# Reshaping a minibinder for the gene 4.5 protein of phage T3

The surface covered by this binder consisted of two helices and the short loop between them, in the gene 4.5 protein of Enterobacteria phage T3. It offered a long, mostly hydrophobic strip, with charged side chains near the loop. No binding measurements enter this account, in which every structure and outcome was computed.

The target sequence, possibly a single domain of the protein: MSKSIKHANTIRLPDTADQFARRVHINVRGEKVTMVYRWKDHKSPKAHTQRMTLDDKQVGRLMGALTMAADNVVGDNRERLVEFGAGMQEIIEK

The starting minibinder, 70 residues long: NALRRGYLQMRNFLRRVGKVMVEEVKEAIAKSKSKKKKKALKKKLKLTKKIWKNILKALYAAYKAAKAAQ

Predicted structure:
Amino acid sequence: MSKSIKHANTIRLPDTADQFARRVHINVRGEKVTMVYRWKDHKSPKAHTQRMTLDDKQVGRLMGALTMAADNVVGDNRERLVEFGAGMQEIIEK
Amino acid sequence: NALRRGYLQMRNFLRRVGKVMVEEVKEAIAKSKSKKKKKALKKKLKLTKKIWKNILKALYAAYKAAKAAQ
Repeated sequence: MSKSIKHANTIRLPDTADQFARRVHINVRGEKVTMVYRWKDHKSPKAHTQRMTLDDKQVGRLMGALTMAADNVVGDNRERLVEFGAGMQEIIEK
Repeated sequence: NALRRGYLQMRNFLRRVGKVMVEEVKEAIAKSKSKKKKKALKKKLKLTKKIWKNILKALYAAYKAAKAAQ
């Protein structure tokens, strides 16, 4: 019997030249966080899947790295701060 | 040290974000002409403040735990 999966959130991404319906699922599977990147090409009805399972330290490192990177690119720009904040609030409020 | 500097960088950024998100709601309240809309926005203001306060509390707790483990 497979481990239970709690679907936490989906982050949808714009199309590229070769990848469509792109999304990242952030799930809980068993006692670990998984990140699942799914996309379609123009030839297949089934989505391609890349899955990463992260332990607690790896999740902490990813969150820290993302936060520091966001600070470096956003700086004091009001419109970019609003976009970042809106993204976080959408996840937290759901 | 590097732990403290990292914490401060993340804290300061998230404080700036929280400030802007609160200001956006306050500006929407000031522009609102509807009593119903204004009441909803004031509720959103309280929630927005709580969200960012809790985010900053969680970051500080993680920093304290990491520091104690050193």

The binder's first helix laid F13, V17, V20 and M21 along the strip, while its R16 paired with target D71 and D76. From the second helix, I51, W52 and I55 covered the region around target Q89 and I92. At each step, a script mutated the parent sequence, meaning the best design so far.

## 1. R16N and L47N

With R16N and L47N, the design was about level with the parent sequence, which was retained. Binder N16 hydrogen-bonded to target D76 but lacked arginine's salt bridges to D71 and D76. On the second helix, N47 hydrogen-bonded to target E93, which leucine had only grazed. Loss and gain may have cancelled.

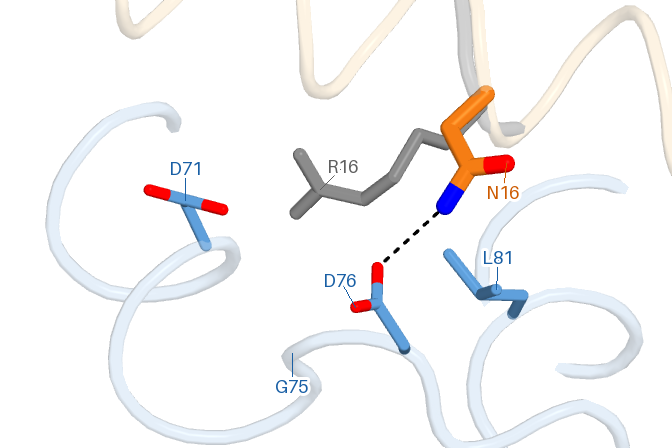
R16N, with the old side chain in gray, the new one in orange, and target D71, G75, D76 and L81 in blue. Here and below, any dashes link polar atoms that lie close in one sampled model; some don't hold up in repeat predictions, and the text doesn't count them.

## 2. R16N and W52Q

Pairing R16N with W52Q gave a design far inferior by the score, and it was discarded. The binder could not be placed reliably. Its W52 had covered target G85, M88 and Q89, and losing that broad ring was the likelier cause, since R16N had been tolerated alongside L47N.

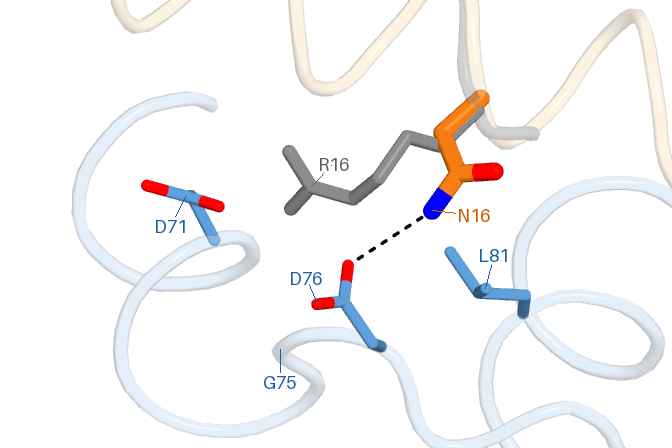
R16N beside target D71, G75, D76 and L81.

## 3. M10Y

M10Y was expected to make a weaker binder and was not kept. Like methionine, tyrosine rested against target T67 and M68, and it added a hydrogen bond to T67. However, binder V20 lost target V82, and binder I51 lost Q89. The bulky ring may have shifted the binder's seating.

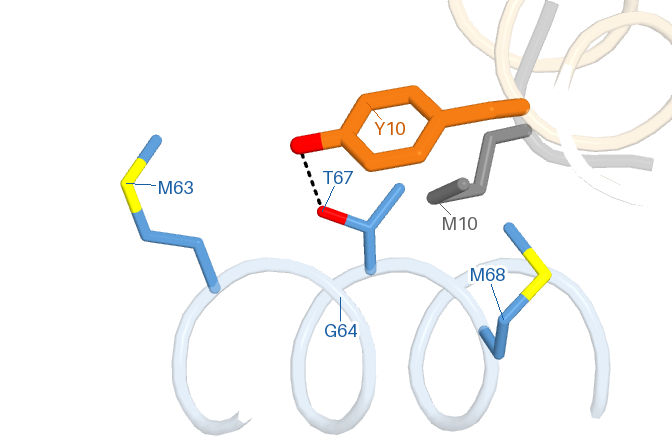
M10Y among target M63, G64, T67 and M68.

## 4. Q9R and E24V

Together, Q9R and E24V were superior by the score and entered the parent sequence. Binder Q9 had touched target M68 and hydrogen-bonded to D71. The longer, positive arginine formed a salt bridge with D71 and hydrogen bonds to N72 and the M68 backbone. Binder V24 gave up glutamate's salt bridge to target R78. Arginine plausibly drove the gain, but neither mutation was tested alone.

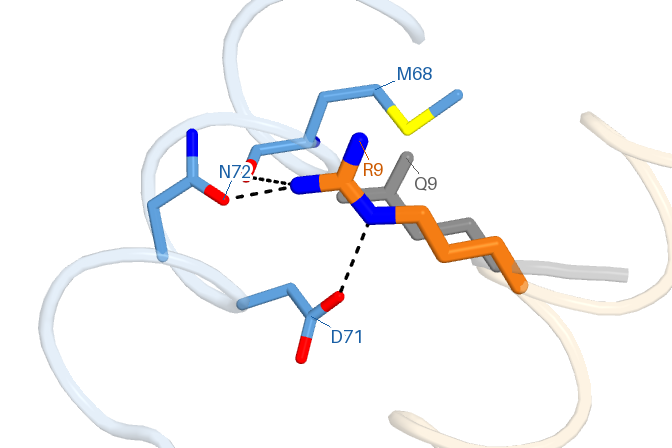
Q9R with target M68, D71 and N72.

## 5. M10I and L14Y

M10I and L14Y were expected to give a stronger binder, and both were carried forward. Isoleucine preserved methionine's contact with target T67. Binder L14 had scarcely reached target F84 and M88, whereas tyrosine lay against both and hydrogen-bonded to T67. A ring with a polar tip seemed suited to this mixed patch, although its contribution was not isolated.

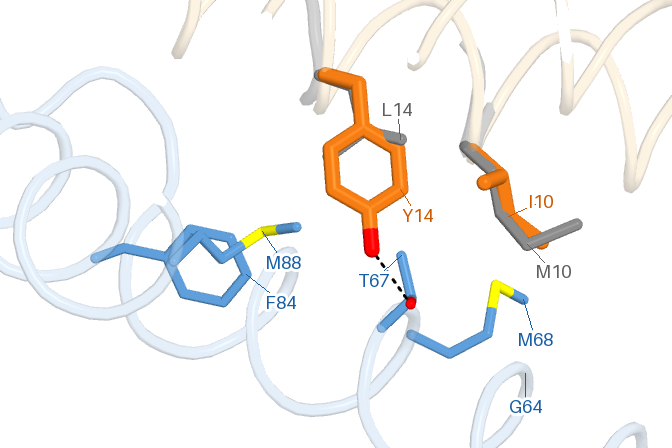
L14Y and M10I near target T67, M68, F84 and M88.

## 6. M21N and I55F

The combination of M21N and I55F was much inferior by the score and was dropped. Binder M21 had spanned target V82, G85 and A86, but the shorter, polar asparagine kept only G85 and hydrogen-bonded to the L81 backbone. At binder position 55, phenylalanine traded target I92 for M88. Either disturbance of hydrophobic packing could have been responsible.

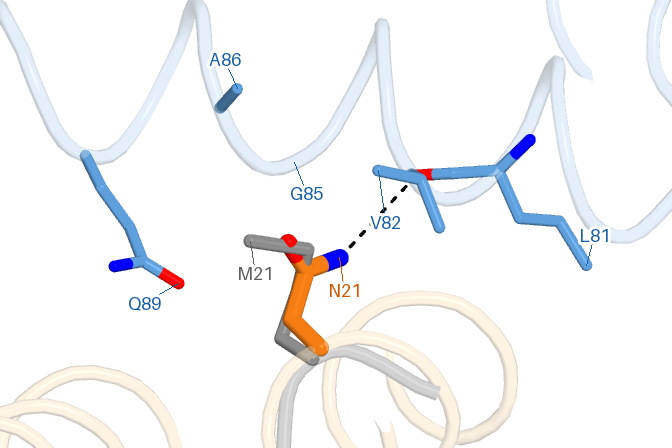
M21N alongside target L81, V82, G85, A86 and Q89.

## 7. R16K

R16K made little difference by the score, so the parent sequence kept arginine. Lysine reproduced the salt bridges to target D71 and D76, the hydrogen bond to the G75 backbone and the contact with L81. Either long, positive side chain apparently suited this acidic spot.

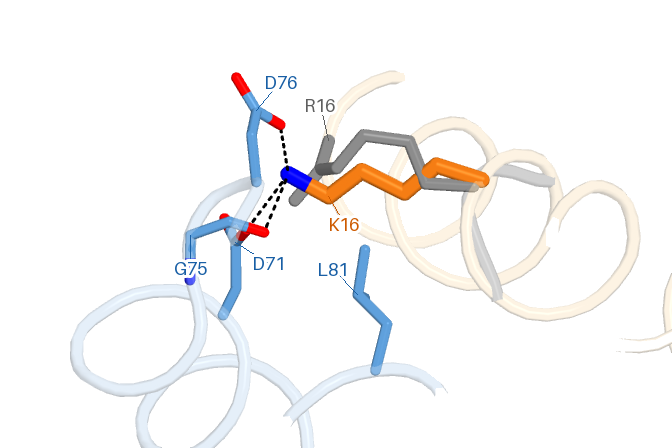
R16K facing target D71, G75, D76 and L81.

## 8. I10A

I10A proved superior by the score and joined the parent sequence. Isoleucine had leaned on target T67, while alanine only brushed T67 and M68, so the contacts did not explain the gain. Taken with M10Y, the result suggested that binder position 10 had little room for bulk.

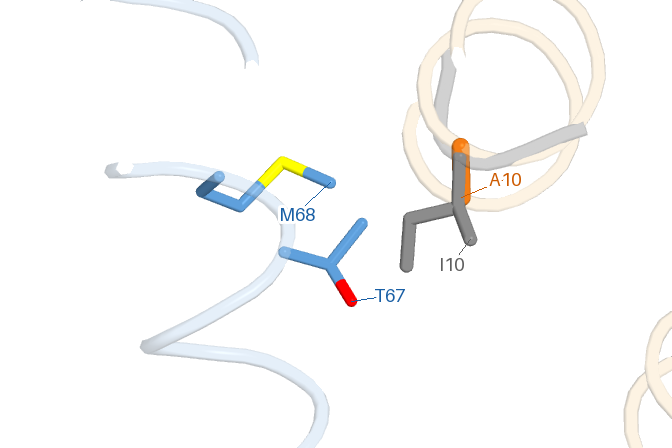
I10A next to target T67 and M68.

## 9. R9S and Y14L

With R9S and Y14L, a far weaker binder was expected, and the parent sequence stood. No dependable arrangement of the complex emerged. Serine lacked the reach and charge that arginine had brought to target D71, and leucine lacked the ring and hydroxyl that had engaged T67, F84 and M88. Both losses may have mattered.

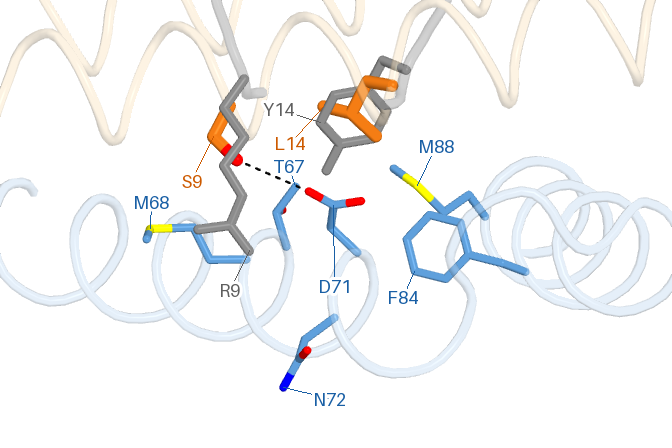
Y14L and R9S with target T67, M68, D71, N72, F84 and M88.

## 10. R9K and M21R

R9K with M21R was markedly inferior by the score, and neither was adopted. Binder K9 kept the salt bridge to target D71 but lost the hydrogen bonds to M68 and N72. Binder R21 retained methionine's partners and added hydrogen bonds to target Q89 and the V82 backbone. Placing a charge on a largely nonpolar patch may have cost more than those bonds returned.

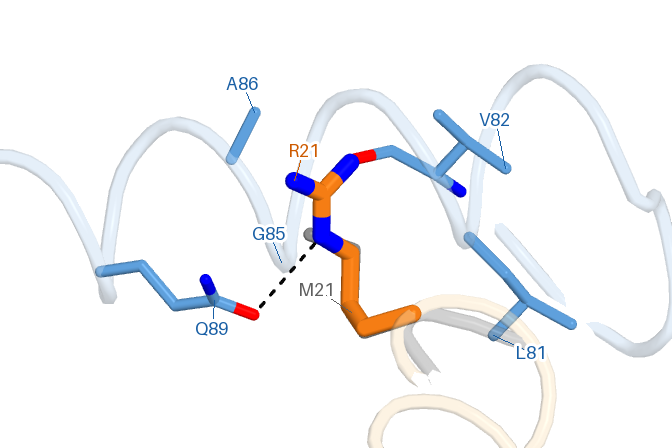
M21R beside target L81, V82, G85, A86 and Q89.

## 11. M21F

M21F alone was expected to yield a much weaker binder and was rejected. Phenylalanine kept target G85, A86 and Q89 but lost V82. Binder V20 also left V82, while binder F13 and R16 lost target L81. A rigid ring probably could not settle where flexible methionine had, and so displaced its neighbors.

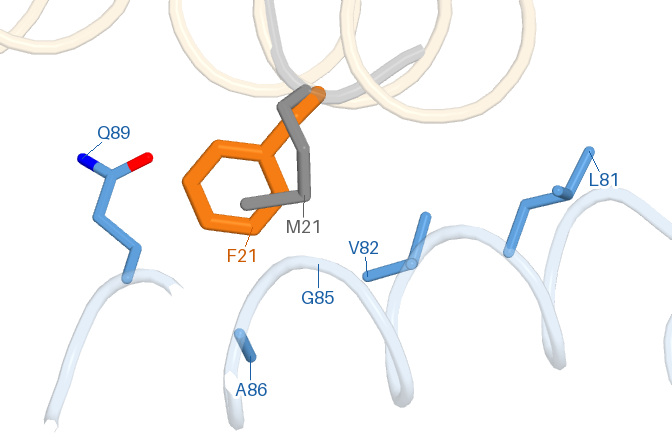
M21F with target L81, V82, G85, A86 and Q89.

## 12. R16H and V17T

R16H and V17T left the design far inferior by the score, and the parent sequence was unchanged. Histidine, shorter and mostly neutral, hydrogen-bonded to target D76 without arginine's salt bridges. Threonine still met target F84, but brought a hydroxyl to a hydrophobic contact. Because step 1 had tolerated losing those bridges, V17T may have contributed substantially.

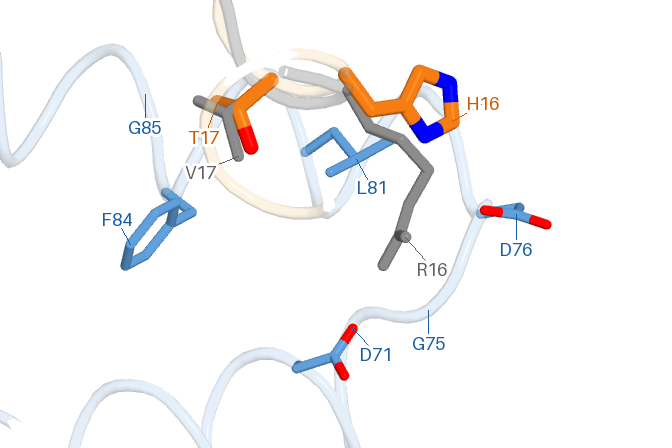
R16H and V17T near target D71, D76, L81 and F84.

## 13. V20M and T48Y

For V20M and T48Y, the expectation was a far weaker binder, and both were set aside. Binder position 20 shifted from target L81 and V82 to R78 and L81. Binder Y48 pressed against target Q89, which threonine had hardly touched, and binder I51 lost its own contact there. Either larger side chain might have crowded the interface.

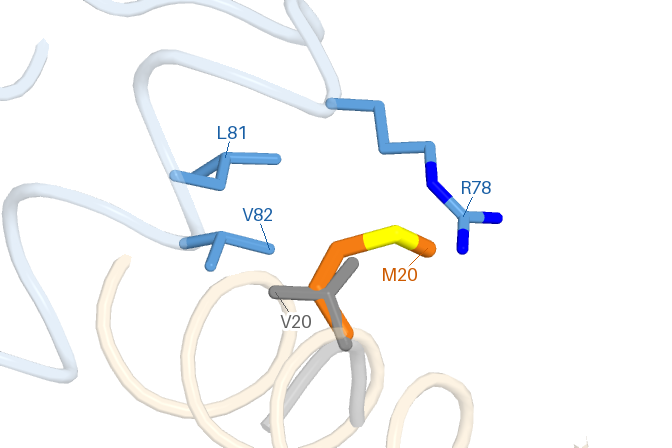
V20M among target R78, L81 and V82.

## 14. W52G and I55V

The design carrying W52G and I55V was greatly inferior by the score and went no further. Glycine made no lasting contact where tryptophan had covered target G85 and M88 and hydrogen-bonded to Q89. Valine only skimmed target I92, isoleucine's former partner. The second helix seemed to have lost much of its hydrophobic footing.

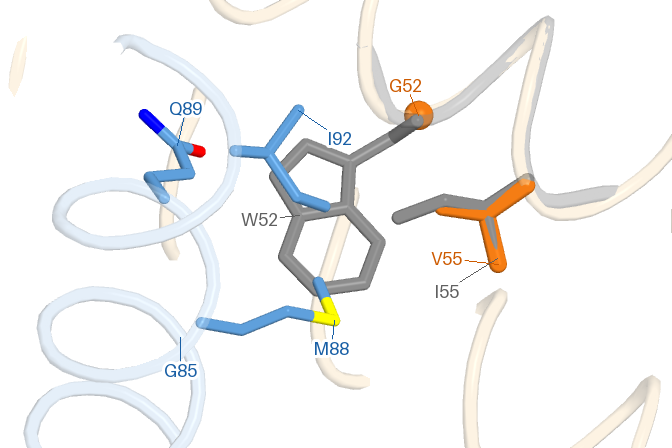
W52G and I55V opposite target G85, M88, Q89 and I92.

## 15. V20Y and V24Y

V20Y and V24Y were expected to produce a much weaker binder, so both valines stayed. Binder Y20 exchanged target V82 for R78, as methionine had, while binder Y24 took up V82. Farther away, binder W52 lost its packing against target Q89. The added rings may have been too large for the original fit.

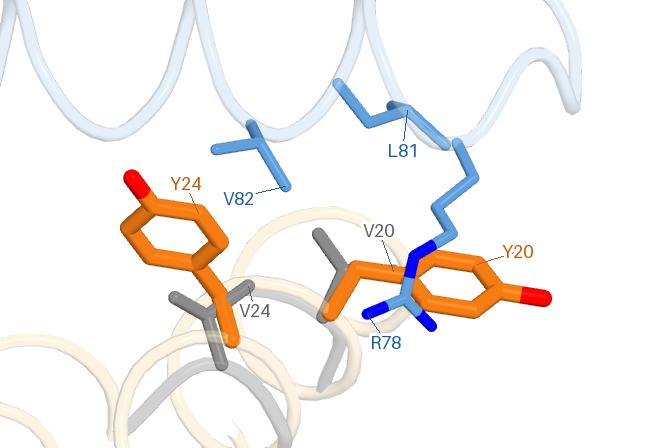
V20Y and V24Y beside target R78, L81 and V82.

## 16. M21L and V25P

M21L and V25P came out far inferior by the score and were not retained. Of methionine's partners, the branched leucine reached only target G85. Binder position 25 had no stable contact before or after, but proline tends to disrupt helices. Poorer packing and a distorted first helix were both plausible causes.

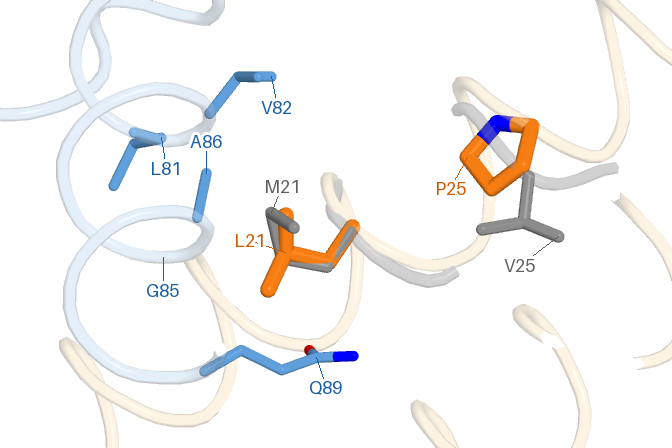
M21L and V25P with target L81, V82, G85, A86 and Q89.

## 17. T48S and W52L

After T48S and W52L, the design was expected to be a far weaker binder, and the parent sequence remained. Its position on the target was too uncertain to read contacts from. Binder T48 had only grazed target Q89, so the likelier problem was that leucine could replace neither tryptophan's broad surface nor its hydrogen bond.

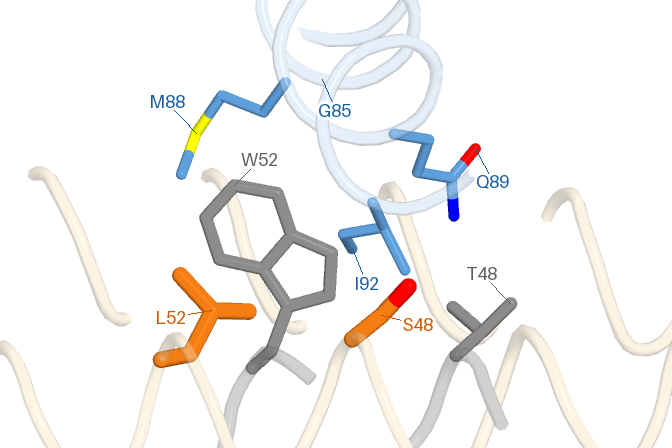
W52L and T48S near target G85, M88, Q89 and I92.

## The final design and what the target favored

The best design came from step 8 and carried Q9R, M10A, L14Y and E24V relative to the start. It was far superior to that start by the score, although its interface was predicted with only moderate confidence.

Its sequence: NALRRGYLRARNFYRRVGKVMVEVVKEAIAKSKSKKKKKALKKKLKLTKKIWKNILKALYAAYKAAKAAQ

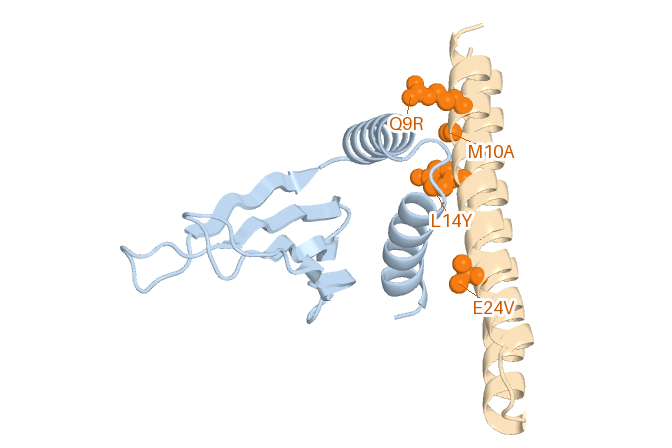
The final complex, with the target in pale blue, the binder in pale orange and side chains that differ from the start as orange spheres.

The predictions favored long, positive side chains facing the target's acidic patch: arginine at binder position 9 for target D71 and N72, and arginine or lysine at 16 for D71 and D76. Nearby, they favored a small alanine at 10, and tyrosine at 14 to span target T67, F84 and M88.

Along the hydrophobic strip, the preferred binder had compact valines at 17 and 20, flexible methionine at 21, and a broad tryptophan at 52 supported by I55. Binder F13 and I51 also carried the interface, and E27 paired with target R78, but these were never varied.

The clearest things to avoid were aromatic rings at binder positions 10 and 21, each tested alone. With less certainty, because the mutations came in pairs, the predictions also disfavored polar residues at 17 or 21, extra bulk at 20, proline within the first helix, and smaller replacements for W52.